# Tuning a nanobody against a helix-turn-helix protein

The starting design is a 123-residue nanobody (VHH) that lies against a largely helical surface of its target, a helix-turn-helix domain-containing protein from Actinomycetes. All structures and outcomes described here are computed predictions, and none comes from an experiment.

Target sequence, possibly one domain of the protein: MMSSTLAEALVLRLLQPGGQLTDRQVADGTGLSLRRTRRALRSLHHIGFLRQPPHRQAWELSLSGHAYTKTPTGQAMLDVPRSEITT

Starting nanobody: DVQLVESGGGLVQPGGSLRLSCAASGFTSELNLMSWFRQAPGKEREFIGAIDGSTGSAYYADSEKGRFTISRDNSKNTLYLQMNSLRPEDTAVYYCAAVARGLGRDLGLFSYWGQGTLVTVSS

Folding the sequences together gives this model.
């Protein structure tokens, strides 16, 4: 069973390079179910690390999210080994 | 279990300074990331910065460059936010948050939050 922290790490890693992705695009890119994807997106949004641009159904990493990725904890989230991801 | 209690908020004039405190209880210090966030009415929560408990290094969001300083007193398990040159746009509820090691769920993200302290910057 994939932990919620792993799902959030996959989402951060997918969005960290930039761009704006819908729920479904994030699910496709991370390999998560849509349900797990939406939970991870809401969790990250609640703490301010993601934003939704006005009039769009898409997500992007916020300035706060980018700043978080520079902390040691944030770098660990971006650095999750693929061996910990059940493919 | 961890409890975080912020204090030091209040009314301050533009250009003024204010120091916020966050008292932490119930956790072993120095191994966790501790952070300040803020949320203005109608806006999304904003990361201000953090201190790494293991190295003592501070990290700041680019938008807060040069006006805010985060520090920690390990002997008192207390996190501080020194805010200088305050502007009306800094009016918000300020939150302390922490990443707690060994609690299972939400490892890597902020699991503990204080109730917040209100800072109002107005003439």
């Amino acid at each position: 069973m994939m932990s919620s922290t792993l799902a959030e790490a996959l989402v951060l890693r997918l969005l960290q390079p930039g761009g704006q992705l819908t729920d479904r695009q994030v699910a496709d890119g991370t390999g998560l179910s849509l349900r797990r994807t939406r939970r991870a997106l809401r969790s990250l949004h609640h703490i301010g690390f993601l934003r939704q641009p006005p009039h769009r159904q898409a997500w992007e990493l916020s300035l706060s999210g980018h700043a978080y990725t520079k902390t040691p904890t944030g770098q660990a989230m971006l650095d999750v080994p693929r061996s910990e991801i059940t493919t | 279990d961890v409890q975080l209690v912020e204090s030091g908020g209040g009314l301050v004039q533009p250009g003024g300074s204010l120091r916020l405190s966050c008292a932490a209880s119930g956790f072993t210090s120095e191994l966790n990331l501790m952070s300040w966030f803020r949320q203005a009415p109608g806006k999304e929560r904003e990361f201000i910065g953090a201190i790494d408990g293991s190295t003592g290094s501070a990290y700041y969001a680019d938008s807060e460059k040069g006006r805010f300083t985060i520090s920690r007193d390990n002997s008192k398990n207390t996190l501080y936010l020194q805010m200088n040159s305050l502007r009306p746009e800094d009016t918000a509820v300020y939150y302390c948050a922490a990443v707690a090691r060994g609690l299972g769920r939400d490892l890597g993200l902020f699991s503990y939050w204080g109730q917040g302290t209100l800072v109002t910057v107005s003439s």

Numbering runs sequentially along each chain and follows no antibody scheme. The nanobody uses its framework as well as its CDR loops. Framework Phe37 and Phe47 join CDR3 Leu109 and Phe110 around target Phe49, while binder Arg45 and Trp113 rest on target Ile47. Binder Leu33, Asp52 and Tyr59 cover the target stretch from Lys70 to Pro72.

Each variant is compared with the reference, the best design so far, beginning with this one.

## 1. p.Gly104Leu + p.Leu107Tyr

These two CDR3 mutations are predicted to boost binding, and the variant becomes the reference. Binder Leu107 offers only a backbone hydrogen bond to target Thr5. The tyrosine lays its ring against target Thr5, Ala76, Met77 and Val80 and hydrogen bonds to Glu84. Position 104 makes no lasting contact in either design, so the tyrosine offers the more visible explanation, but the two effects cannot be separated.

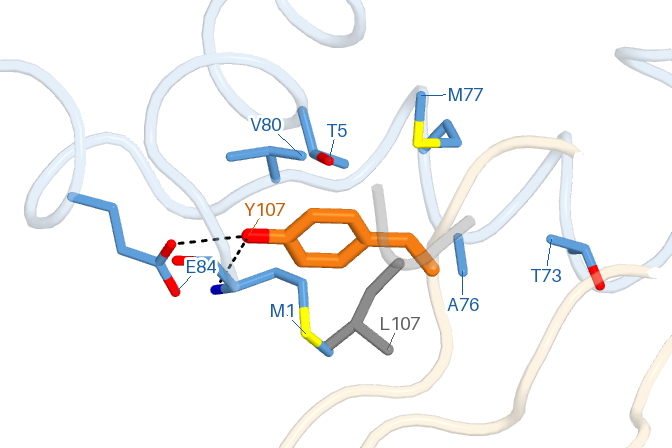
Close-up of p.Leu107Tyr with the old binder overlaid on the new pose, showing the old side chain in gray, the new one in orange and target residues, including Thr5, Met77 and Glu84, in blue. In every panel, a dashed line is a polar contact in that particular model; the text counts only contacts that most of the models share.

## 2. p.Tyr59Phe

Removing this CDR2 hydroxyl brings a large predicted loss. The tyrosine rests on target Thr71 and Pro72, whereas phenylalanine meets Ala67, Tyr68 and Thr71 in a shifted pose. Binder Phe37 leaves target Phe49, and binder Glu44 loses its hydrogen bond to target His45. The hydroxyl may help position the ring, although it has no identified bonding partner on the target.

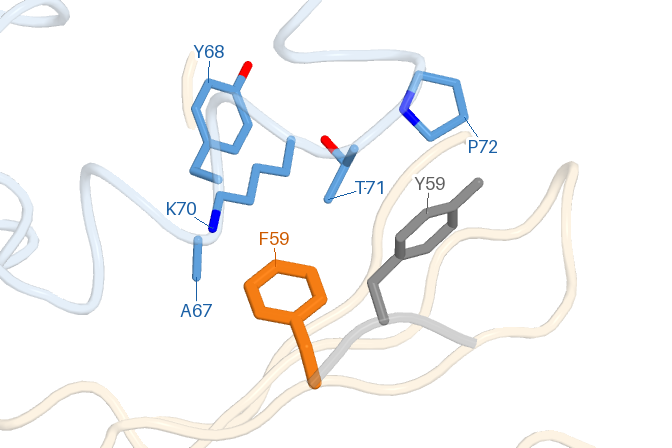
The p.Tyr59Phe mutation beside target Ala67, Tyr68, Thr71 and Pro72.

## 3. p.Tyr107Phe + p.Gly108Ser

This pair is predicted to destabilize the complex severely. In the reference, binder Tyr107 hydrogen bonds to target Glu84, and the backbone of binder Gly108 to target Tyr68. The variant has no reliable pose, so its contacts are unknown. Phenylalanine lacks the hydroxyl, and serine restricts a backbone that glycine leaves flexible; either could contribute.

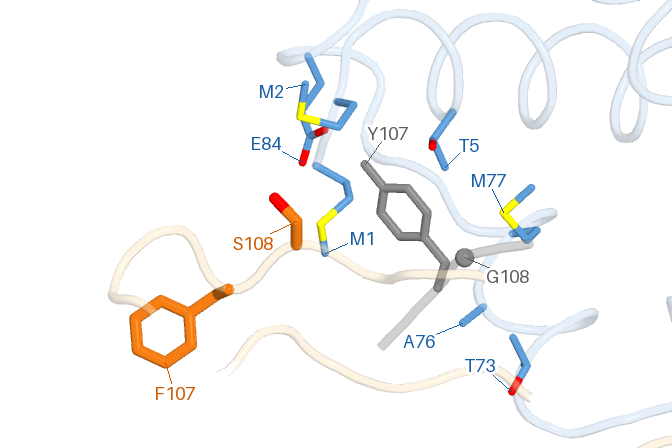
The p.Tyr107Phe + p.Gly108Ser variant overlaid on the reference pose, near target Thr5, Met77 and Glu84.

## 4. p.Tyr59Ile

Isoleucine at binder position 59 is predicted to diminish binding sharply. The variant cannot be placed with confidence. A shorter, branched side chain probably cannot reproduce the way tyrosine's flat ring covers target Thr71 and Pro72. Together with the phenylalanine result, this suggests that hydrophobicity alone is insufficient here.

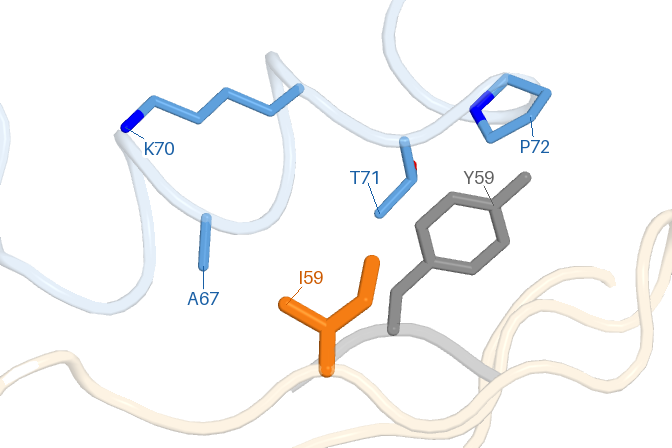
The p.Tyr59Ile mutation with target Lys70, Thr71 and Pro72.

## 5. p.Ser29Phe + p.Arg105Ser

A large predicted loss follows these CDR1 and CDR3 mutations. In the reference, binder Arg105 forms a salt bridge with target Glu84, which neutral serine cannot replace. Binder Ser29 has no consistent target contact, though a bulky ring there might disturb its loop. With no dependable pose for the variant, the cause stays unresolved.

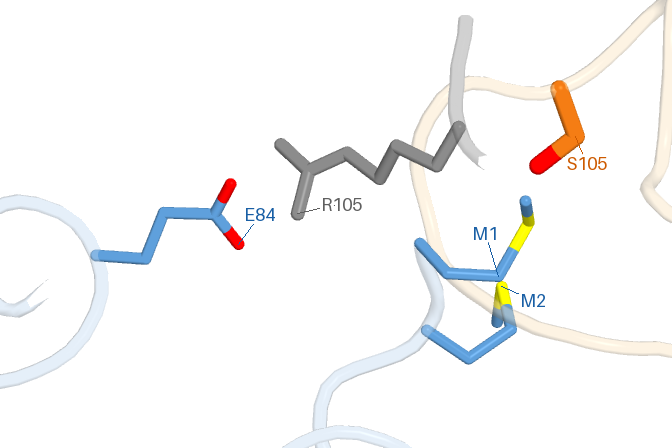
The p.Arg105Ser mutation overlaid on the reference pose, with target Met1, Met2 and Glu84.

## 6. p.Tyr107Phe + p.Gly108Tyr

Together, these mutations are predicted to diminish binding greatly, and no credible pose emerges. Binder position 107 again loses the hydroxyl suited to target Glu84, while position 108 gains a whole ring. Because variant 3 also carries p.Tyr107Phe, neither variant isolates the role of the glycine.

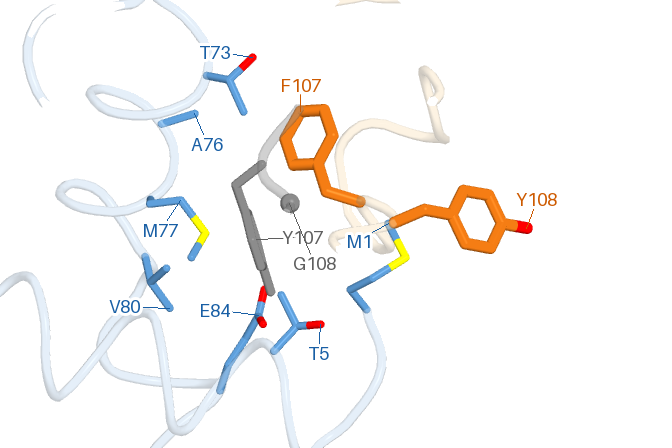
The p.Tyr107Phe + p.Gly108Tyr variant placed on the reference pose, beside target Thr5, Met77, Val80 and Glu84.

## 7. p.Leu33Ile + p.Gly108Ala

These chemically modest changes produce a large predicted loss. Binder Leu33 touches target Tyr68, Thr71 and Thr73 in the reference, but the variant's placement is uncertain. Isoleucine moves a branch closer to the backbone and alanine adds a methyl group, so either might spoil a close fit.

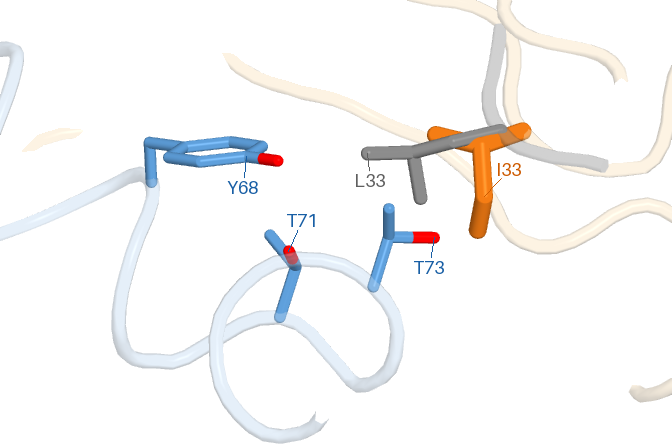
The p.Leu33Ile mutation superimposed on the reference pose, with target Tyr68, Thr71 and Thr73.

## 8. p.Gly108Met

This single mutation is predicted to destabilize the complex greatly. Binder Gly108 hydrogen bonds to target Tyr68 through its backbone, and the methionine variant yields no trustworthy pose. Here the loss belongs to position 108 alone. Since the serine, tyrosine and alanine variants also fare badly, the loop probably needs glycine's small size or its unusual range of backbone angles.

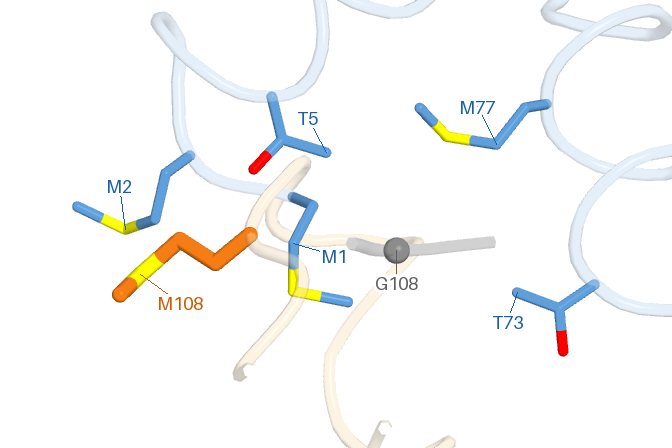
The p.Gly108Met mutation overlaid on the reference pose, near target Thr5, Thr73 and Met77.

## 9. p.Asp52Glu

Lengthening this CDR2 side chain is predicted to stabilize the complex, and the variant becomes the reference. Aspartate only touches target Pro72. Glutamate keeps that contact and reaches target Thr73, hydrogen bonding to both its backbone and its side chain. The charge is unchanged, so the extra methylene's reach is the likely advantage.

The pose also shifts. Binder Leu103 gains backbone hydrogen bonds with target Ser3 and Leu6, while the salt bridge from binder Arg105 to target Glu84 disappears. In the new reference, binder Gly108 bonds to target Thr5.

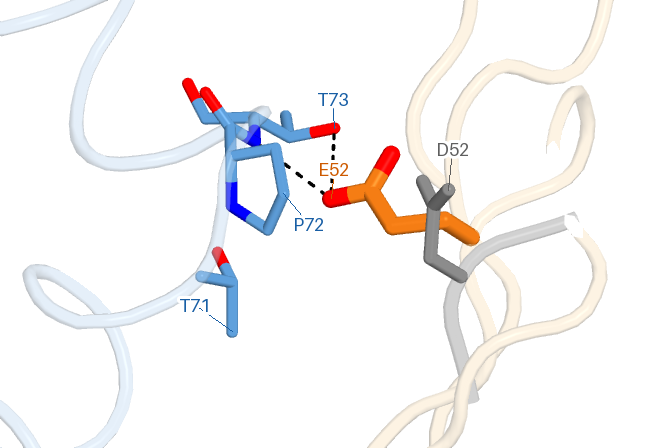
The p.Asp52Glu mutation beside target Thr71, Pro72 and Thr73.

## 10. p.Glu52Met + p.Gly108Ser

The result is a large predicted loss, with no reliable pose. Methionine has roughly glutamate's length but cannot reproduce its hydrogen bonds to target Thr73. Serine also replaces the sensitive binder Gly108, so both mutations are plausible causes.

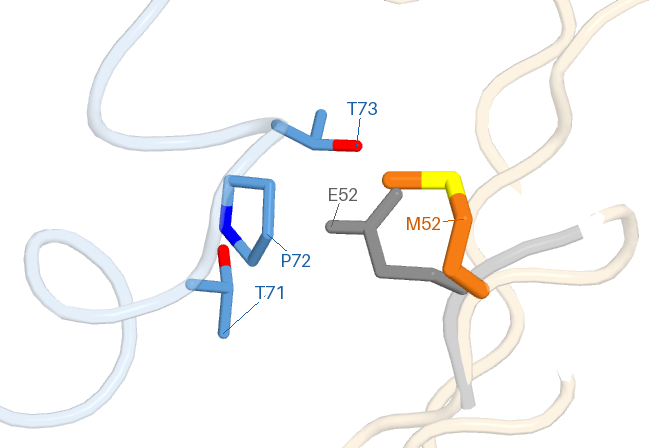
The p.Glu52Met mutation placed on the reference pose, with target Thr71, Pro72 and Thr73.

## 11. p.Asn32Ser + p.Leu109Phe

This combination is predicted to diminish binding. Locally it looks attractive: binder Ser32 hydrogen bonds to target Thr73, which asparagine only grazes, and Phe109 adds target Thr5, Leu12 and Tyr68 to leucine's packing partners. However, position 109 loses its backbone hydrogen bond to target Glu8, and binder Leu103 and Asp106 lose their bonds to target Ser3, Leu6 and Ser4. The larger ring may displace CDR3, although its effect is not isolated.

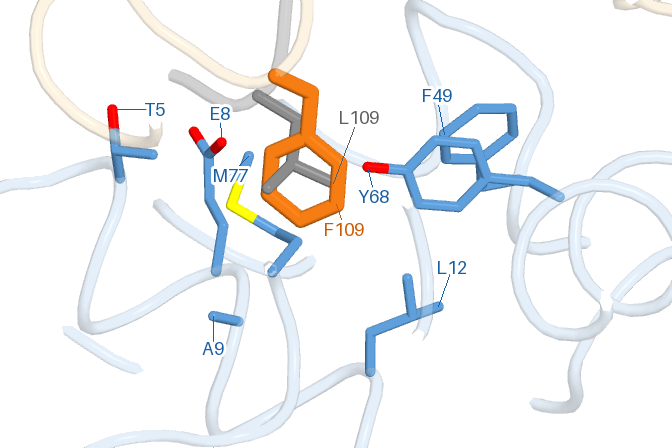
The p.Leu109Phe mutation among target Glu8, Leu12, Phe49, Tyr68 and Met77.

## 12. p.Leu33Phe

An aromatic ring at this CDR1 position is predicted to destabilize the complex severely. Leucine contacts target Tyr68 and Thr73, whereas phenylalanine reaches Phe49, Ala67, Tyr68 and Thr71 as the nanobody shifts. Framework Phe37, Glu44 and Arg45 lose their respective contacts with target Phe49, His45 and Ile47. The ring appears to win local packing at the framework's expense.

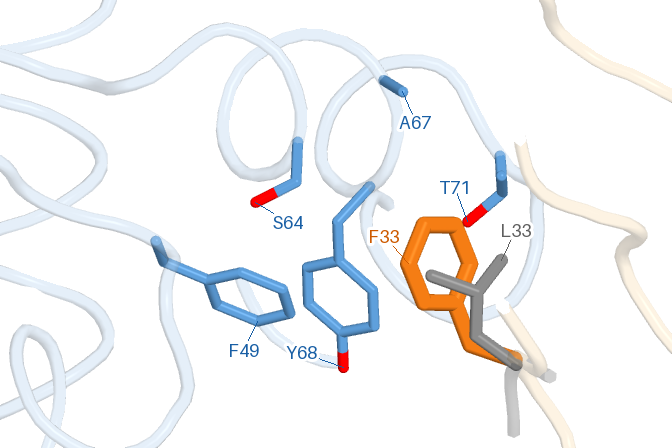
The p.Leu33Phe mutation with the old binder overlaid on the new pose, near target Phe49, Ala67, Tyr68 and Thr71.

## 13. p.Val99Ile

One extra carbon at this CDR3 position gives a predicted loss. Valine sits against target Thr73, while isoleucine meets Tyr68 instead. Binder Phe47 loses its own contact with that tyrosine, and binder Leu103 loses its backbone bonds to target Ser3 and Leu6. The added bulk seems to unsettle the surrounding interface.

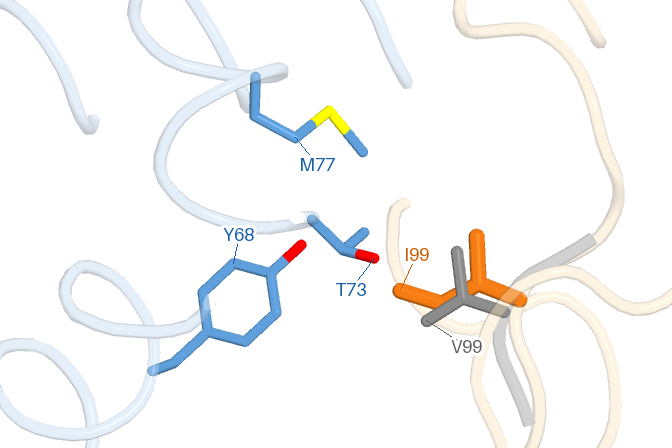
The p.Val99Ile mutation with target Tyr68, Thr73 and Met77.

## 14. p.Leu33Gln + p.Val99Ile

This pair is predicted to diminish binding sharply. Binder Gln33 trades leucine's packing against target Tyr68 and Thr73 for a hydrogen bond to Thr71, and binder Ile99 again moves to target Tyr68. Since p.Val99Ile alone costs less against the same reference, glutamine probably adds to the damage, perhaps by putting a polar group where leucine's nonpolar shape fits better.

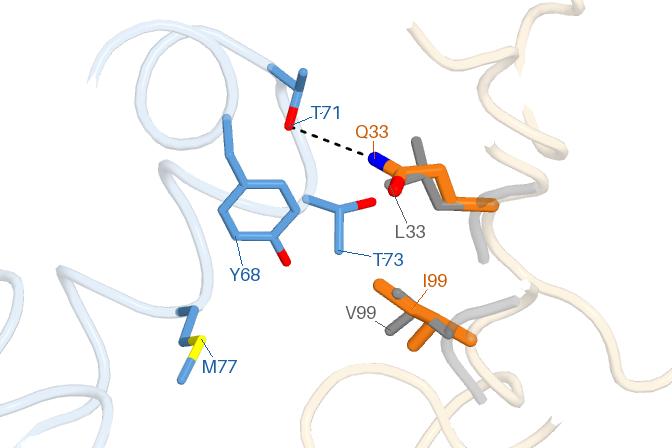
The p.Leu33Gln + p.Val99Ile mutations beside target Tyr68, Thr71, Thr73 and Met77.

## 15. p.Val99Leu

Leucine here causes a large predicted loss. It only brushes target Tyr68, Thr73 and Met77, giving up valine's firmer contact with Thr73. Hydrogen bonds from binder Leu103 to target Leu6 and from binder Asp106 to target Ser4 also vanish. Both larger replacements thus suggest a space sized for valine.

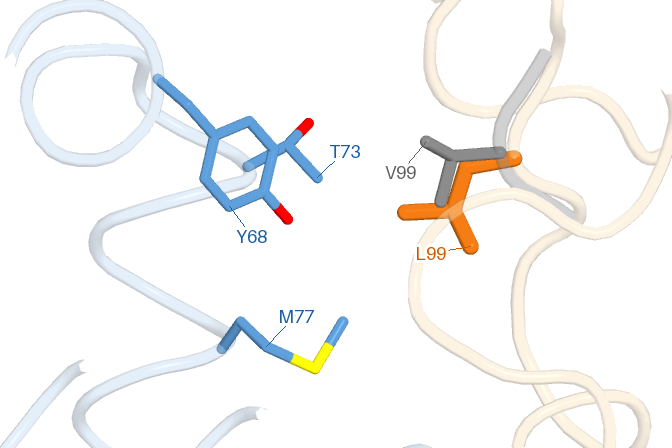
The p.Val99Leu mutation near target Tyr68, Thr73 and Met77.

## 16. p.Arg101Lys + p.Tyr107Asn

These mutations yield a predicted gain, and both enter the reference. Since the shift in variant 9, binder Tyr107 only skims target Thr5. Asn107 makes a backbone hydrogen bond to target Ser4, as do its neighbors Asp106 and Gly108, although the bond from binder Leu103 to target Leu6 is lost. Binder Leu33 also exchanges target Tyr68 for Thr71.

A smaller residue at 107 may let the loop settle against the target's N-terminus. Neither residue at binder position 101 holds a target contact, but an indirect contribution remains possible.

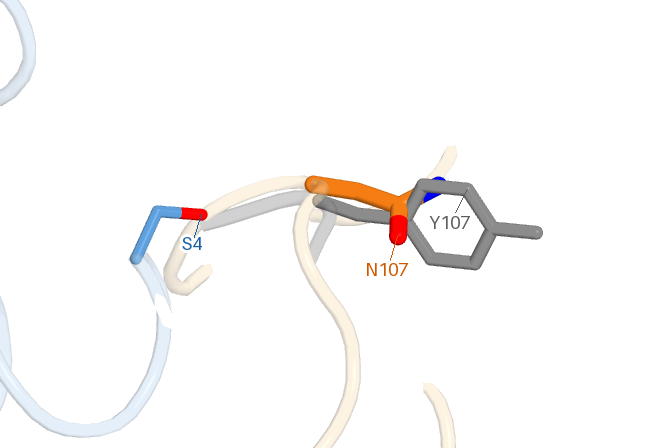
The p.Tyr107Asn mutation beside target Ser4.

## The resulting design

Variant 16 is the best overall, with a confidently modelled interface and a large predicted gain over the start. Relative to the starting design, it carries p.Asp52Glu + p.Arg101Lys + p.Gly104Leu + p.Leu107Asn.

Final nanobody: DVQLVESGGGLVQPGGSLRLSCAASGFTSELNLMSWFRQAPGKEREFIGAIEGSTGSAYYADSEKGRFTISRDNSKNTLYLQMNSLRPEDTAVYYCAAVAKGLLRDNGLFSYWGQGTLVTVSS

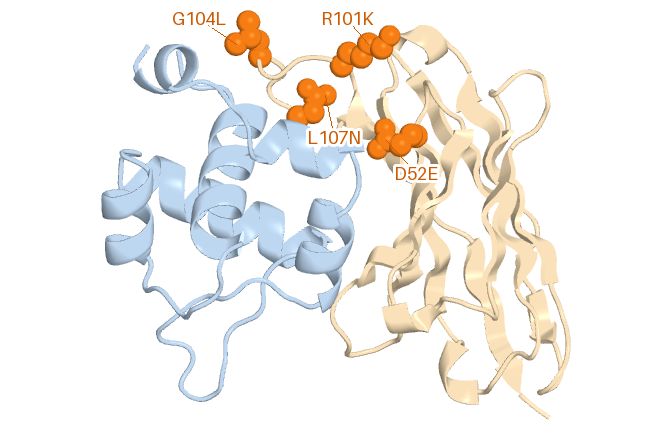
The whole final complex, with the target pale blue, the binder pale orange and side chains that differ from the start shown as orange spheres.

## What this target wants from a binder

The predictions favor a hydrophobic center, with binder Phe37, Phe47, Leu109 and Phe110 around target Phe49, flanked by binder Arg45 and Trp113 on target Ile47. Along target Thr71 to Thr73, they favor a closely fitted set of binder side chains: leucine at 33, tyrosine at 59, compact valine at 99, and a glutamate at 52 long enough to hydrogen bond to Thr73.

At target Ser3 to Thr5, the preferred contacts come mostly from the CDR3 backbone, with glycine retained at 108. The choice at binder position 107 appears to depend on the pose: tyrosine packs well in the earlier one, while asparagine suits the later one.

The predictions argue against replacing binder Gly108 or Tyr59, enlarging Val99, or placing phenylalanine or glutamine at 33. They also caution against extra local packing that costs the framework its contacts or CDR3 its hydrogen bonds.